# Side-chain replacements in a minibinder against an RGS domain-containing protein

The target was an RGS domain-containing protein from *Meganyctiphanes norvegica*.

Target sequence: MVSKEQRQKWKSSVSSLLNDPFGLQTFREFLEKRKDEAKVQVVLNCIDFYEECEHHKKLKTVEELSNSGKSIYSTYLEELADKEIPAIGESRNESRKVGEKLENQDLPKKDLETLFNGAQENVCQFISDGGTHQAFCRQLNVGNTSVCTLH

Starting binder sequence: QFSPINVEFVIYSDKGEVLARLPLRAKTATDAIRQALEIKRKLMDLVEAHPEIMDQRIKAVEELRRIKKEADEVLAAQ

The two are predicted to dock like this:
């Protein structure tokens, strides 16, 4: 069941939506129903990226963070990556910076933990600019979510 | 286990004339990745000069991603 307070939080920003695991999954399901739209797969890749970055931040050791960081980079940020997210303008510069940091073998643990923060902000801006969050918010205004009815 | 790649991306104008022929001829996974990146960059330059070919670029980039994925899988298995 989705409360009015939770719906208001999700509408306030893409960041607020994606930082809530239930919100992230609800938005993913909304997008999967609309796969015929040209931009939807890119947004789904962005959501997967965001979720993986949140898991990354919970890792405990430099070795785990380094391995996770390289995996996320090669999957989402590297040119022609399988699940490549948008990398135009500032997003390209951010992706390049992340790659350079991962090549630095002496990067402190704190810097590895925050490695993707800028890229996550760029993903939120991309989604906000692209219209899918607004479409999701319009569906929330209808007052019924599929979560409440799928049980 | 890498199978040699010999393909060509042909980009057409609105009139059906050839604007570019972009060959990818690779015998190793590493060389395939290098050439795929070069072709992507050439396609970006072409779209800047000829915005009408954007759909052709999108299709070509999808194939370049597939090629890179296969090459990456070969390199990971070594």
């Amino acid at each position: 069941m989705v409360s009015k307070e939770q719906r208001q939080k999700w509408k306030s920003s893409v960041s607020s939506l994606l930082n809530d695991p239930f919100g992230l999954q609800t938005f993913r399901e909304f997008l999967e129903k609309r796969k015929d739209e040209a931009k939807v797969q890119v947004v789904l890749n962005c959501i997967d990226f965001y979720e993986e970055c949140e898991h990354h931040k919970k890792l405990k050791t430099v070795e785990e963070l380094s391995n996770s960081g390289k995996s996320i980079y090669s999957t989402y940020l590297e040119e022609l990556a399988d699940k490549e997210i948008p990398a135009i303008g500032e997003s390209r510069n951010e992706s390049r910076k992340v790659g350079e940091k991962l090549e630095n073998q002496d990067l402190p643990k704190k810097d590895l933990e925050t490695l993707f923060n800028g890229a996550q902000e760029n993903v939120c801006q991309f989604i906000s600019d692209g219209g899918t969050h607004q479409a999701f918010c319009r569906q929330l205004n209808v007052g019924n979510t599929s979560v409440c009815t799928l049980h | 286990q890498f199978s040699p790649i010999n393909v060509e991306f042909v980009i057409y104008s609105d009139k059906g004339e050839v604007l570019a022929r972009l060959p990818l001829r690779a015998k190793t996974a590493t060389d395939a990745i290098r050439q795929a990146l070069e072709i992507k960059r050439k396609l970006m330059d072409l779209v800047e000069a000829h915005p009408e070919i954007m759909d052709q670029r999108i299709k070509a980039v999808e194939e370049l991603r597939r090629i890179k994925k296969e090459a990456d899988e070969v390199l990971a298995a070594q």

All structures, and every gain, loss or retention of binding, were computed rather than measured.

## V7K/V10I

Binder residues V7 and V10 lay in the first strand, and neither kept contact with the target. According to the prediction, V7K/V10I left the binder no better or worse at holding it. K7 and I10 were equally uninvolved, and the starting design remained the parent sequence.

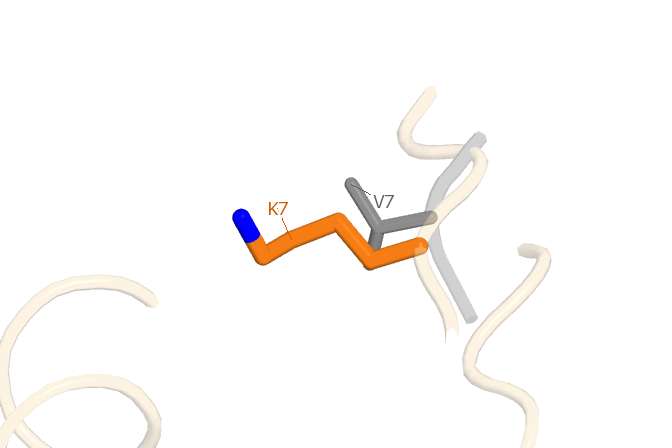
V7K, with no target residue near enough to draw; close-ups show old side chains in gray, new ones in orange and target residues in blue. In every panel, a dashed line is a polar contact in that particular model; a bond that most other predictions lack is treated as absent in the text.

## L37F/K69L

L37, in the binder's first helix, rested against target E79 and L80, while K69, in the second, formed a salt bridge with target D82. Predicted binding deteriorated sharply. The candidate could not be placed reliably on the target and was discarded. Phenylalanine may have crowded L80, and leucine could not pair with D82, but their effects were not separated.

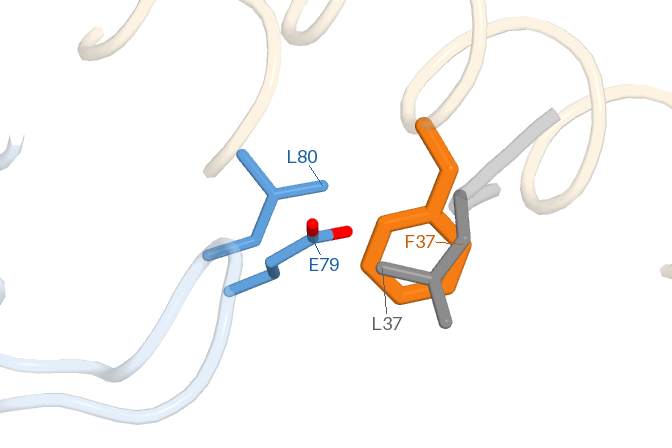
L37F beside target E79 and L80.

## V47A/E73A

Neither V47 in the binder's first helix nor E73 in its second had a lasting target contact. With alanine at both, the candidate was likely a better binder than its parent. The alanines made no lasting contact either, so the contacts did not explain the gain. V47A/E73A became the parent sequence.

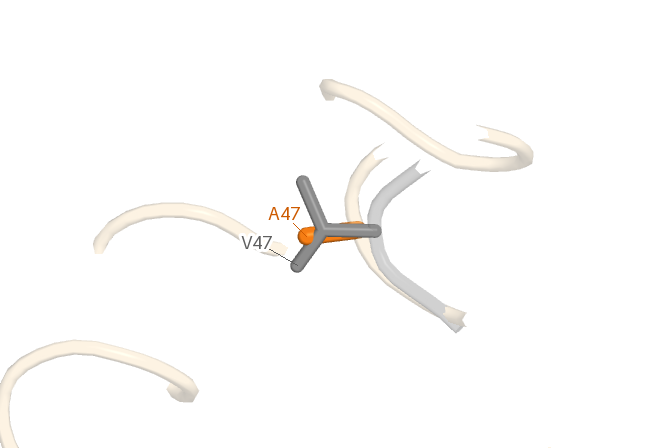
V47A, with no target residue within drawing range.

## V10I/A49E

Binder V10, in the strand, and A49, in the first helix, were both free of persistent target contacts. The V10I/A49E variant was predicted to engage the target about as strongly as the parent sequence. The new side chains also stayed clear, which probably explained the tolerance, and neither was kept.

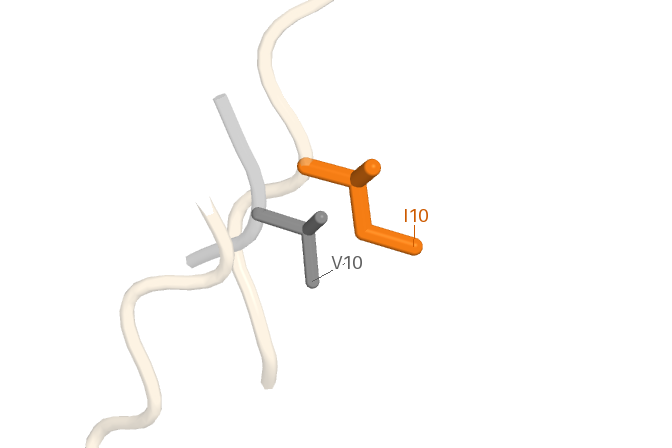
V10I, with no target residue close enough to show.

## L64Y/K68E

In the binder's second helix, L64 and K68 both lay against target L80, and K68 also formed a salt bridge with target E78. L64Y/K68E pushed predicted binding steeply downward. No dependable complex emerged, and the pair was dropped. Glutamate would face a like charge at E78, while tyrosine may have been too large beside L80.

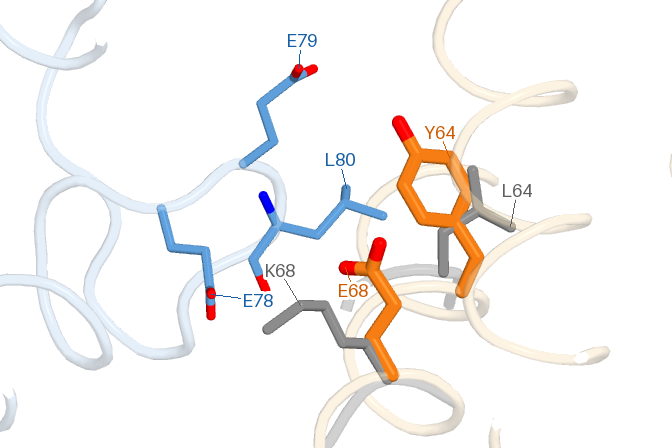
L64Y/K68E superposed on the parent's pose, with target E78, E79 and L80.

## A36E/K68E

A36, in the binder's first helix, grazed target L80, while K68 contacted L80 and paired with target E78. Given A36E/K68E, predicted binding fell heavily. The binding mode was unresolved, and the parent sequence stood. Both replacements brought negative charge toward an acidic stretch, making repulsion plausible, although K68E was never tested alone.

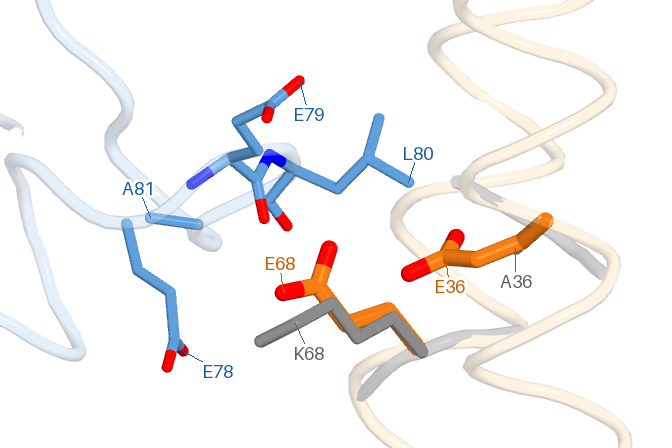
A36E/K68E superposed on the parent's pose, with target E78, E79, L80 and A81.

## A36G/R65K

Binder A36 brushed target L80, and R65, in the second helix, lay against L80 and formed a salt bridge with target E84. According to the prediction, A36G/R65K held the target about as well as the parent sequence. G36 still brushed L80, and K65 touched target L80 and A81. The E84 bridge disappeared, as did the bridge from binder K69 to target D82, suggesting that neither was indispensable. The replacements were not retained.

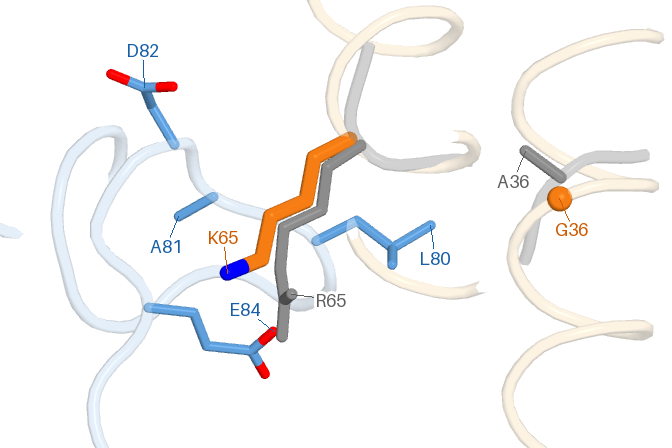
A36G/R65K with target L80, A81, D82 and E84.

## A36S/K40E

In the binder's first helix, A36 skimmed target L80, while K40 lay against it and formed salt bridges with target E79 and E84. Predicted binding deteriorated severely. The candidate had no credible placement and was set aside. Serine was a small change, so the likelier cause was a glutamate introduced between acidic target residues.

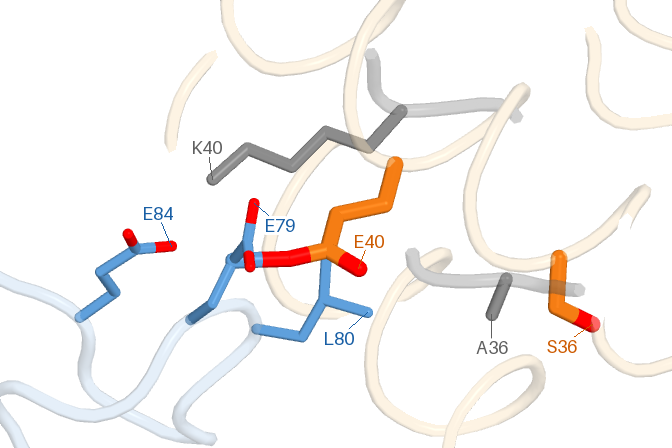
A36S/K40E with target E79, L80 and E84.

## V61L/D72N

In the binder's second helix, V61 made marginal contact with target L80, and D72 sat near the like charge of target E78. V61L/D72N was likely on par with the parent sequence in binding. L61 remained marginal, and N72 removed the charge opposition without forming a contact. Binder K68 gained a hydrogen bond to the backbone of target E79, while binder K69 no longer pressed against target D82. These small shifts may have balanced out, and the parent was kept.

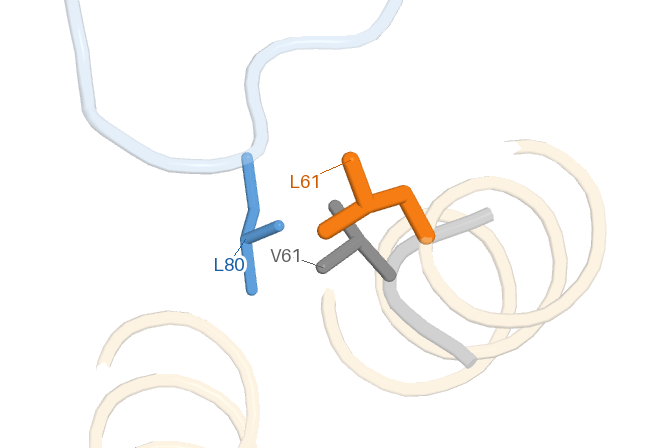
V61L beside target L80.

## L37Y/R65Y

Binder L37 rested on target E79 and L80, and R65 touched L80 while pairing with target E84. The L37Y/R65Y variant was predicted to engage the target far less strongly than the parent sequence. It yielded no trustworthy complex and was rejected. As with L37F, an aromatic ring at position 37 may have fitted poorly, though Y65 could also have contributed.

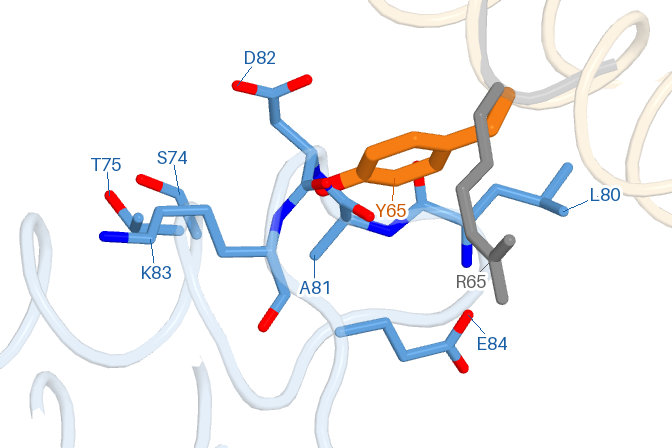
R65Y superposed on the parent's pose, with nearby target residues including L80, A81, D82 and E84.

## L37Y/L64Y

Binder L37 and L64 met target L80 from different helices, with L37 also touching target E79. Replacing both with tyrosine drove predicted binding far downward. The candidate's position on the target was uncertain, and it was not kept. The leucines plausibly formed a snug hydrophobic seat for L80 that larger, more polar rings could not reproduce.

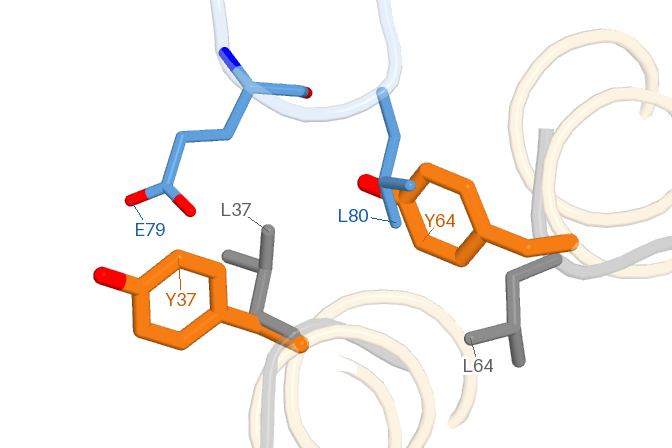
L37Y/L64Y superposed on the parent's pose, with target E79 and L80.

## K40R/R65I

Binder K40 and R65 both contacted target L80 and paired with target E84, and K40 also paired with target E79. Given K40R/R65I, predicted binding rose. R40 preserved the lysine's salt bridges and lay against E79 and L80, while I65 contacted L80 and target D82.

The binder also shifted, forming salt bridges from its D45 to target R92 and from its D55 to target K39, while its K68 lost the bridge to target E78. The broader interface may have explained the gain, which could not be assigned to either replacement alone. This candidate became the parent sequence.

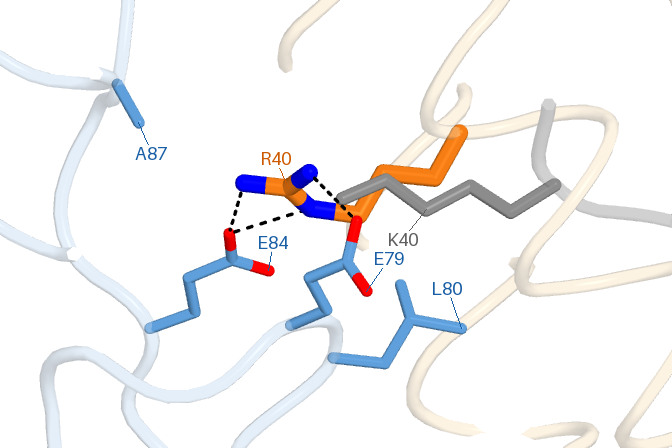
K40R with target E79, L80, E84 and A87.

## A36F/D55E

Binder A36 only grazed target L80, while D55, in the second helix, lay against target K39 in a salt bridge. According to the prediction, A36F/D55E made the binder much worse at holding the target. No reliable arrangement was found, and the pair was discarded. Since glutamate preserved the charge, phenylalanine's bulk was the more obvious suspect, although the longer acid might also have disturbed the pairing.

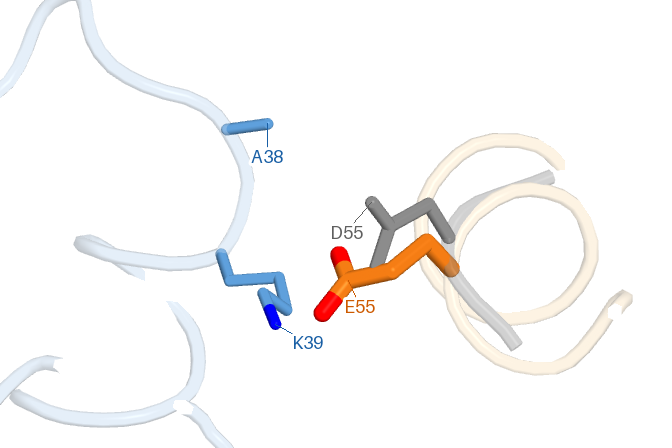
D55E superposed on the parent's pose, with target A38 and K39.

## L64V/K69E

Binder L64 contacted target L80, and K69 lay against target D82 in a salt bridge. Relative to the parent sequence, predicted binding deteriorated greatly. The complex was poorly defined, and the candidate was dropped. Valine may have been too short to reach L80, and glutamate would turn attraction to D82 into repulsion.

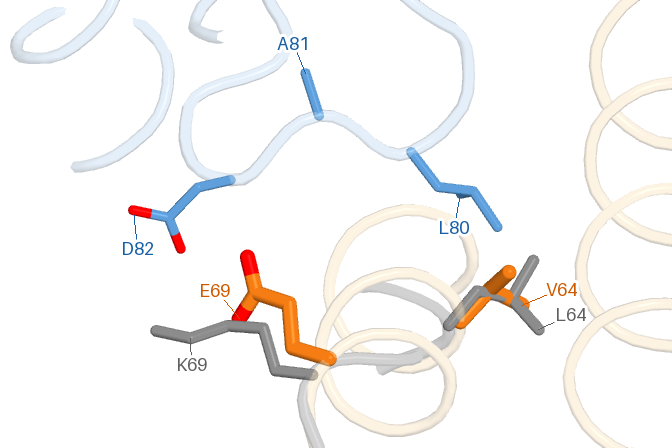
L64V/K69E superposed on the parent's pose, with target L80, A81 and D82.

## A36V/V61E

Binder A36 lightly touched target L80, and V61 lightly touched target L80 and E84. A36V/V61E was likely a much poorer binder than the parent sequence. V36 made fuller contact with L80, but E61 had no stable partner. Binder R40 lost its hold on target E79, and binder D45 its bridge to target R92. An acid near E84, or extra bulk at position 36, may have unsettled the interface. Neither replacement was kept.

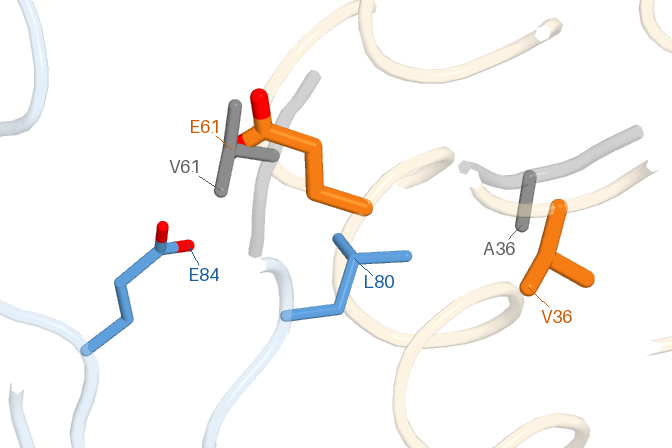
A36V/V61E with target L80 and E84.

## R40K/I65A

Binder R40 contacted target L80 and paired with target E79 and E84, while I65 lay against L80 and target D82. The R40K/I65A variant was predicted to engage the target far less strongly than the parent sequence. K40 kept the salt bridges but sat near the like charge of target R92, and A65 reached only L80. Binder K68 regained its bridge to target E78, whereas the D45 and D55 bridges to target R92 and K39 vanished. The smaller side chains apparently could not sustain the broader interface, and the parent stood.

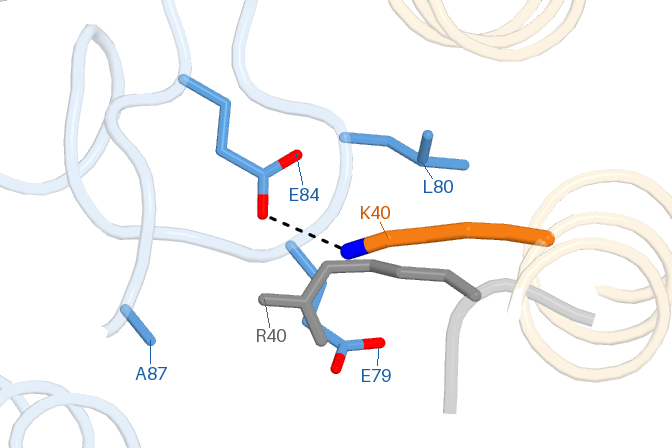
R40K with target E79, L80, E84 and A87.

## M44S/R57Y

M44, in the binder's first helix, skimmed target A87 and R92, while R57, in the second, lay against target I88. M44S/R57Y pushed predicted binding upward. S44 and Y57 each hydrogen-bonded to the backbone of A87. S44 also contacted R92, and Y57 rested against target P86 and I88.

Hydroxyl groups suited to an exposed loop backbone, together with a ring against nonpolar side chains, offered a plausible explanation. The gain came although binder R40 lost its bridge to target E79 and lay near the like charge of R92. Both replacements entered the parent sequence.

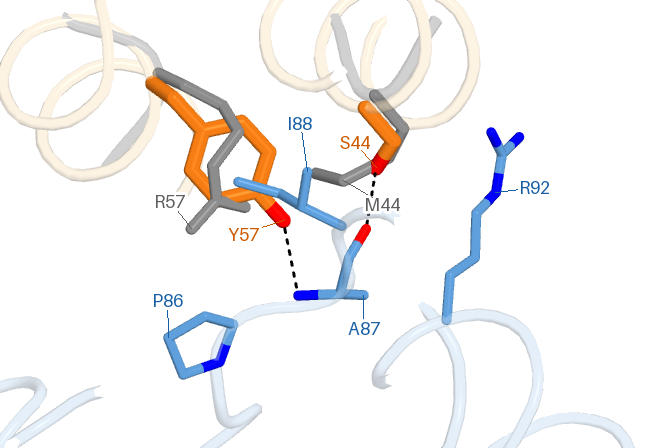
M44S/R57Y with target P86, A87, I88 and R92.

## R40I/K69Q

Binder R40 touched target E79 and L80, paired with target E84 and lay near target R92, while K69 paired with target D82. Given R40I/K69Q, predicted binding stayed about level. I40 contacted only L80, Q69 hydrogen-bonded to D82, and binder L64 lost contact with L80. Positive charge thus appeared dispensable at both positions in this background, perhaps because relief of repulsion from R92 offset the losses. The parent sequence was retained.

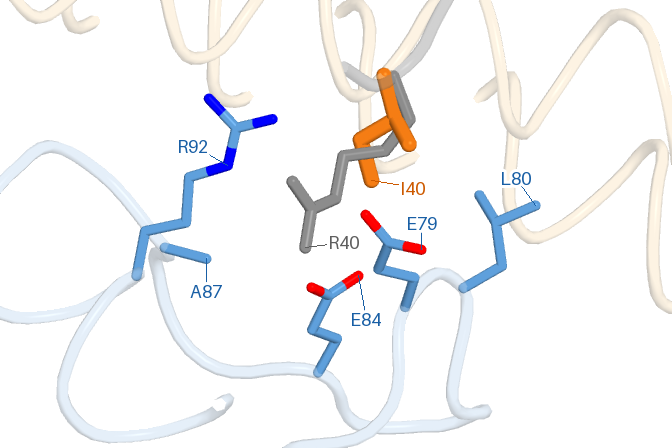
R40I with target E79, L80, E84, A87 and R92.

## E48Q/I58D

E48, in the binder's first helix, lay against target I88 and G89, while I58, in the second, nestled against target K39, V42 and F126. According to the prediction, E48Q/I58D made the binder far worse at holding the target. Q48 lost its contacts, D58 merely brushed K39, and the binder shifted. Its S44 and D45 lost their interactions with target R92, and its M54 parted from F126. A charge on the hydrophobic patch was the likeliest cause, although E48Q was not tested separately. The candidate was discarded.

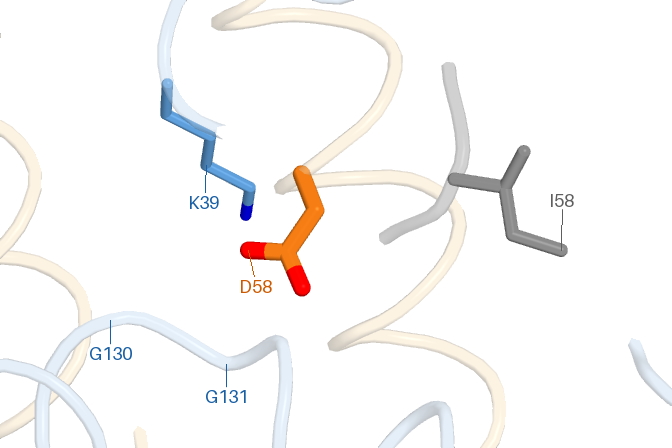
I58D, with the parent binder superposed on the new pose, near target K39, G130 and G131.

## The resulting design and the target's preferences

The best design carried K40R/M44S/V47A/R57Y/R65I/E73A. Its interface was modelled with confidence, and its predicted binding was far better than that of the starting binder.

Final binder sequence: QFSPINVEFVIYSDKGEVLARLPLRAKTATDAIRQALEIRRKLSDLAEAHPEIMDQYIKAVEELIRIKKEADAVLAAQ

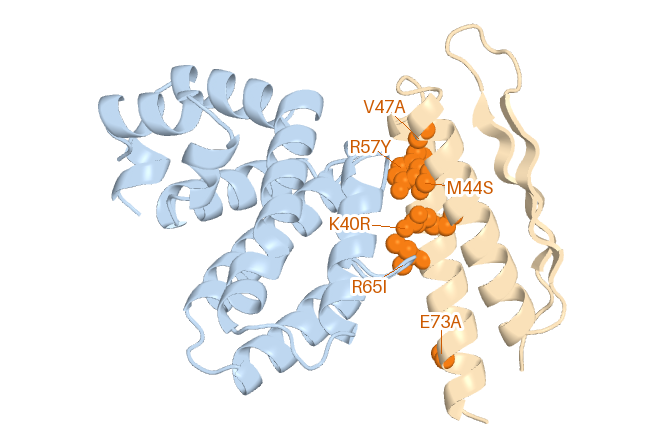
The final complex, with the target in pale blue, the binder in pale orange and side chains that differ from the start as orange spheres.

The predictions favored enclosing target L80 with aliphatic side chains at binder L37, L64 and I65, supported by R40 and K68. Around it, binder R41, R40 and K69 paired with target E79, E84 and D82, respectively, although isoleucine at 40 and glutamine at 69 were tolerated together.

Along the target's P86–G89 loop, the predictions favored hydroxyl-bearing S44 and Y57 against the A87 backbone, with binder A47 and E48 beside target I88 and the acidic D45 facing target R92. Hydrophobic M54 and I58 on the binder covered target F126, with I58 also reaching target V42.

The predictions disfavored candidates with acids at binder positions 40, 58, 61, 68 or 69, aromatic rings at 36, 37 or 64, or shortened side chains at 64 or 65. Because every candidate carried paired replacements, these preferences for individual positions remained inferences.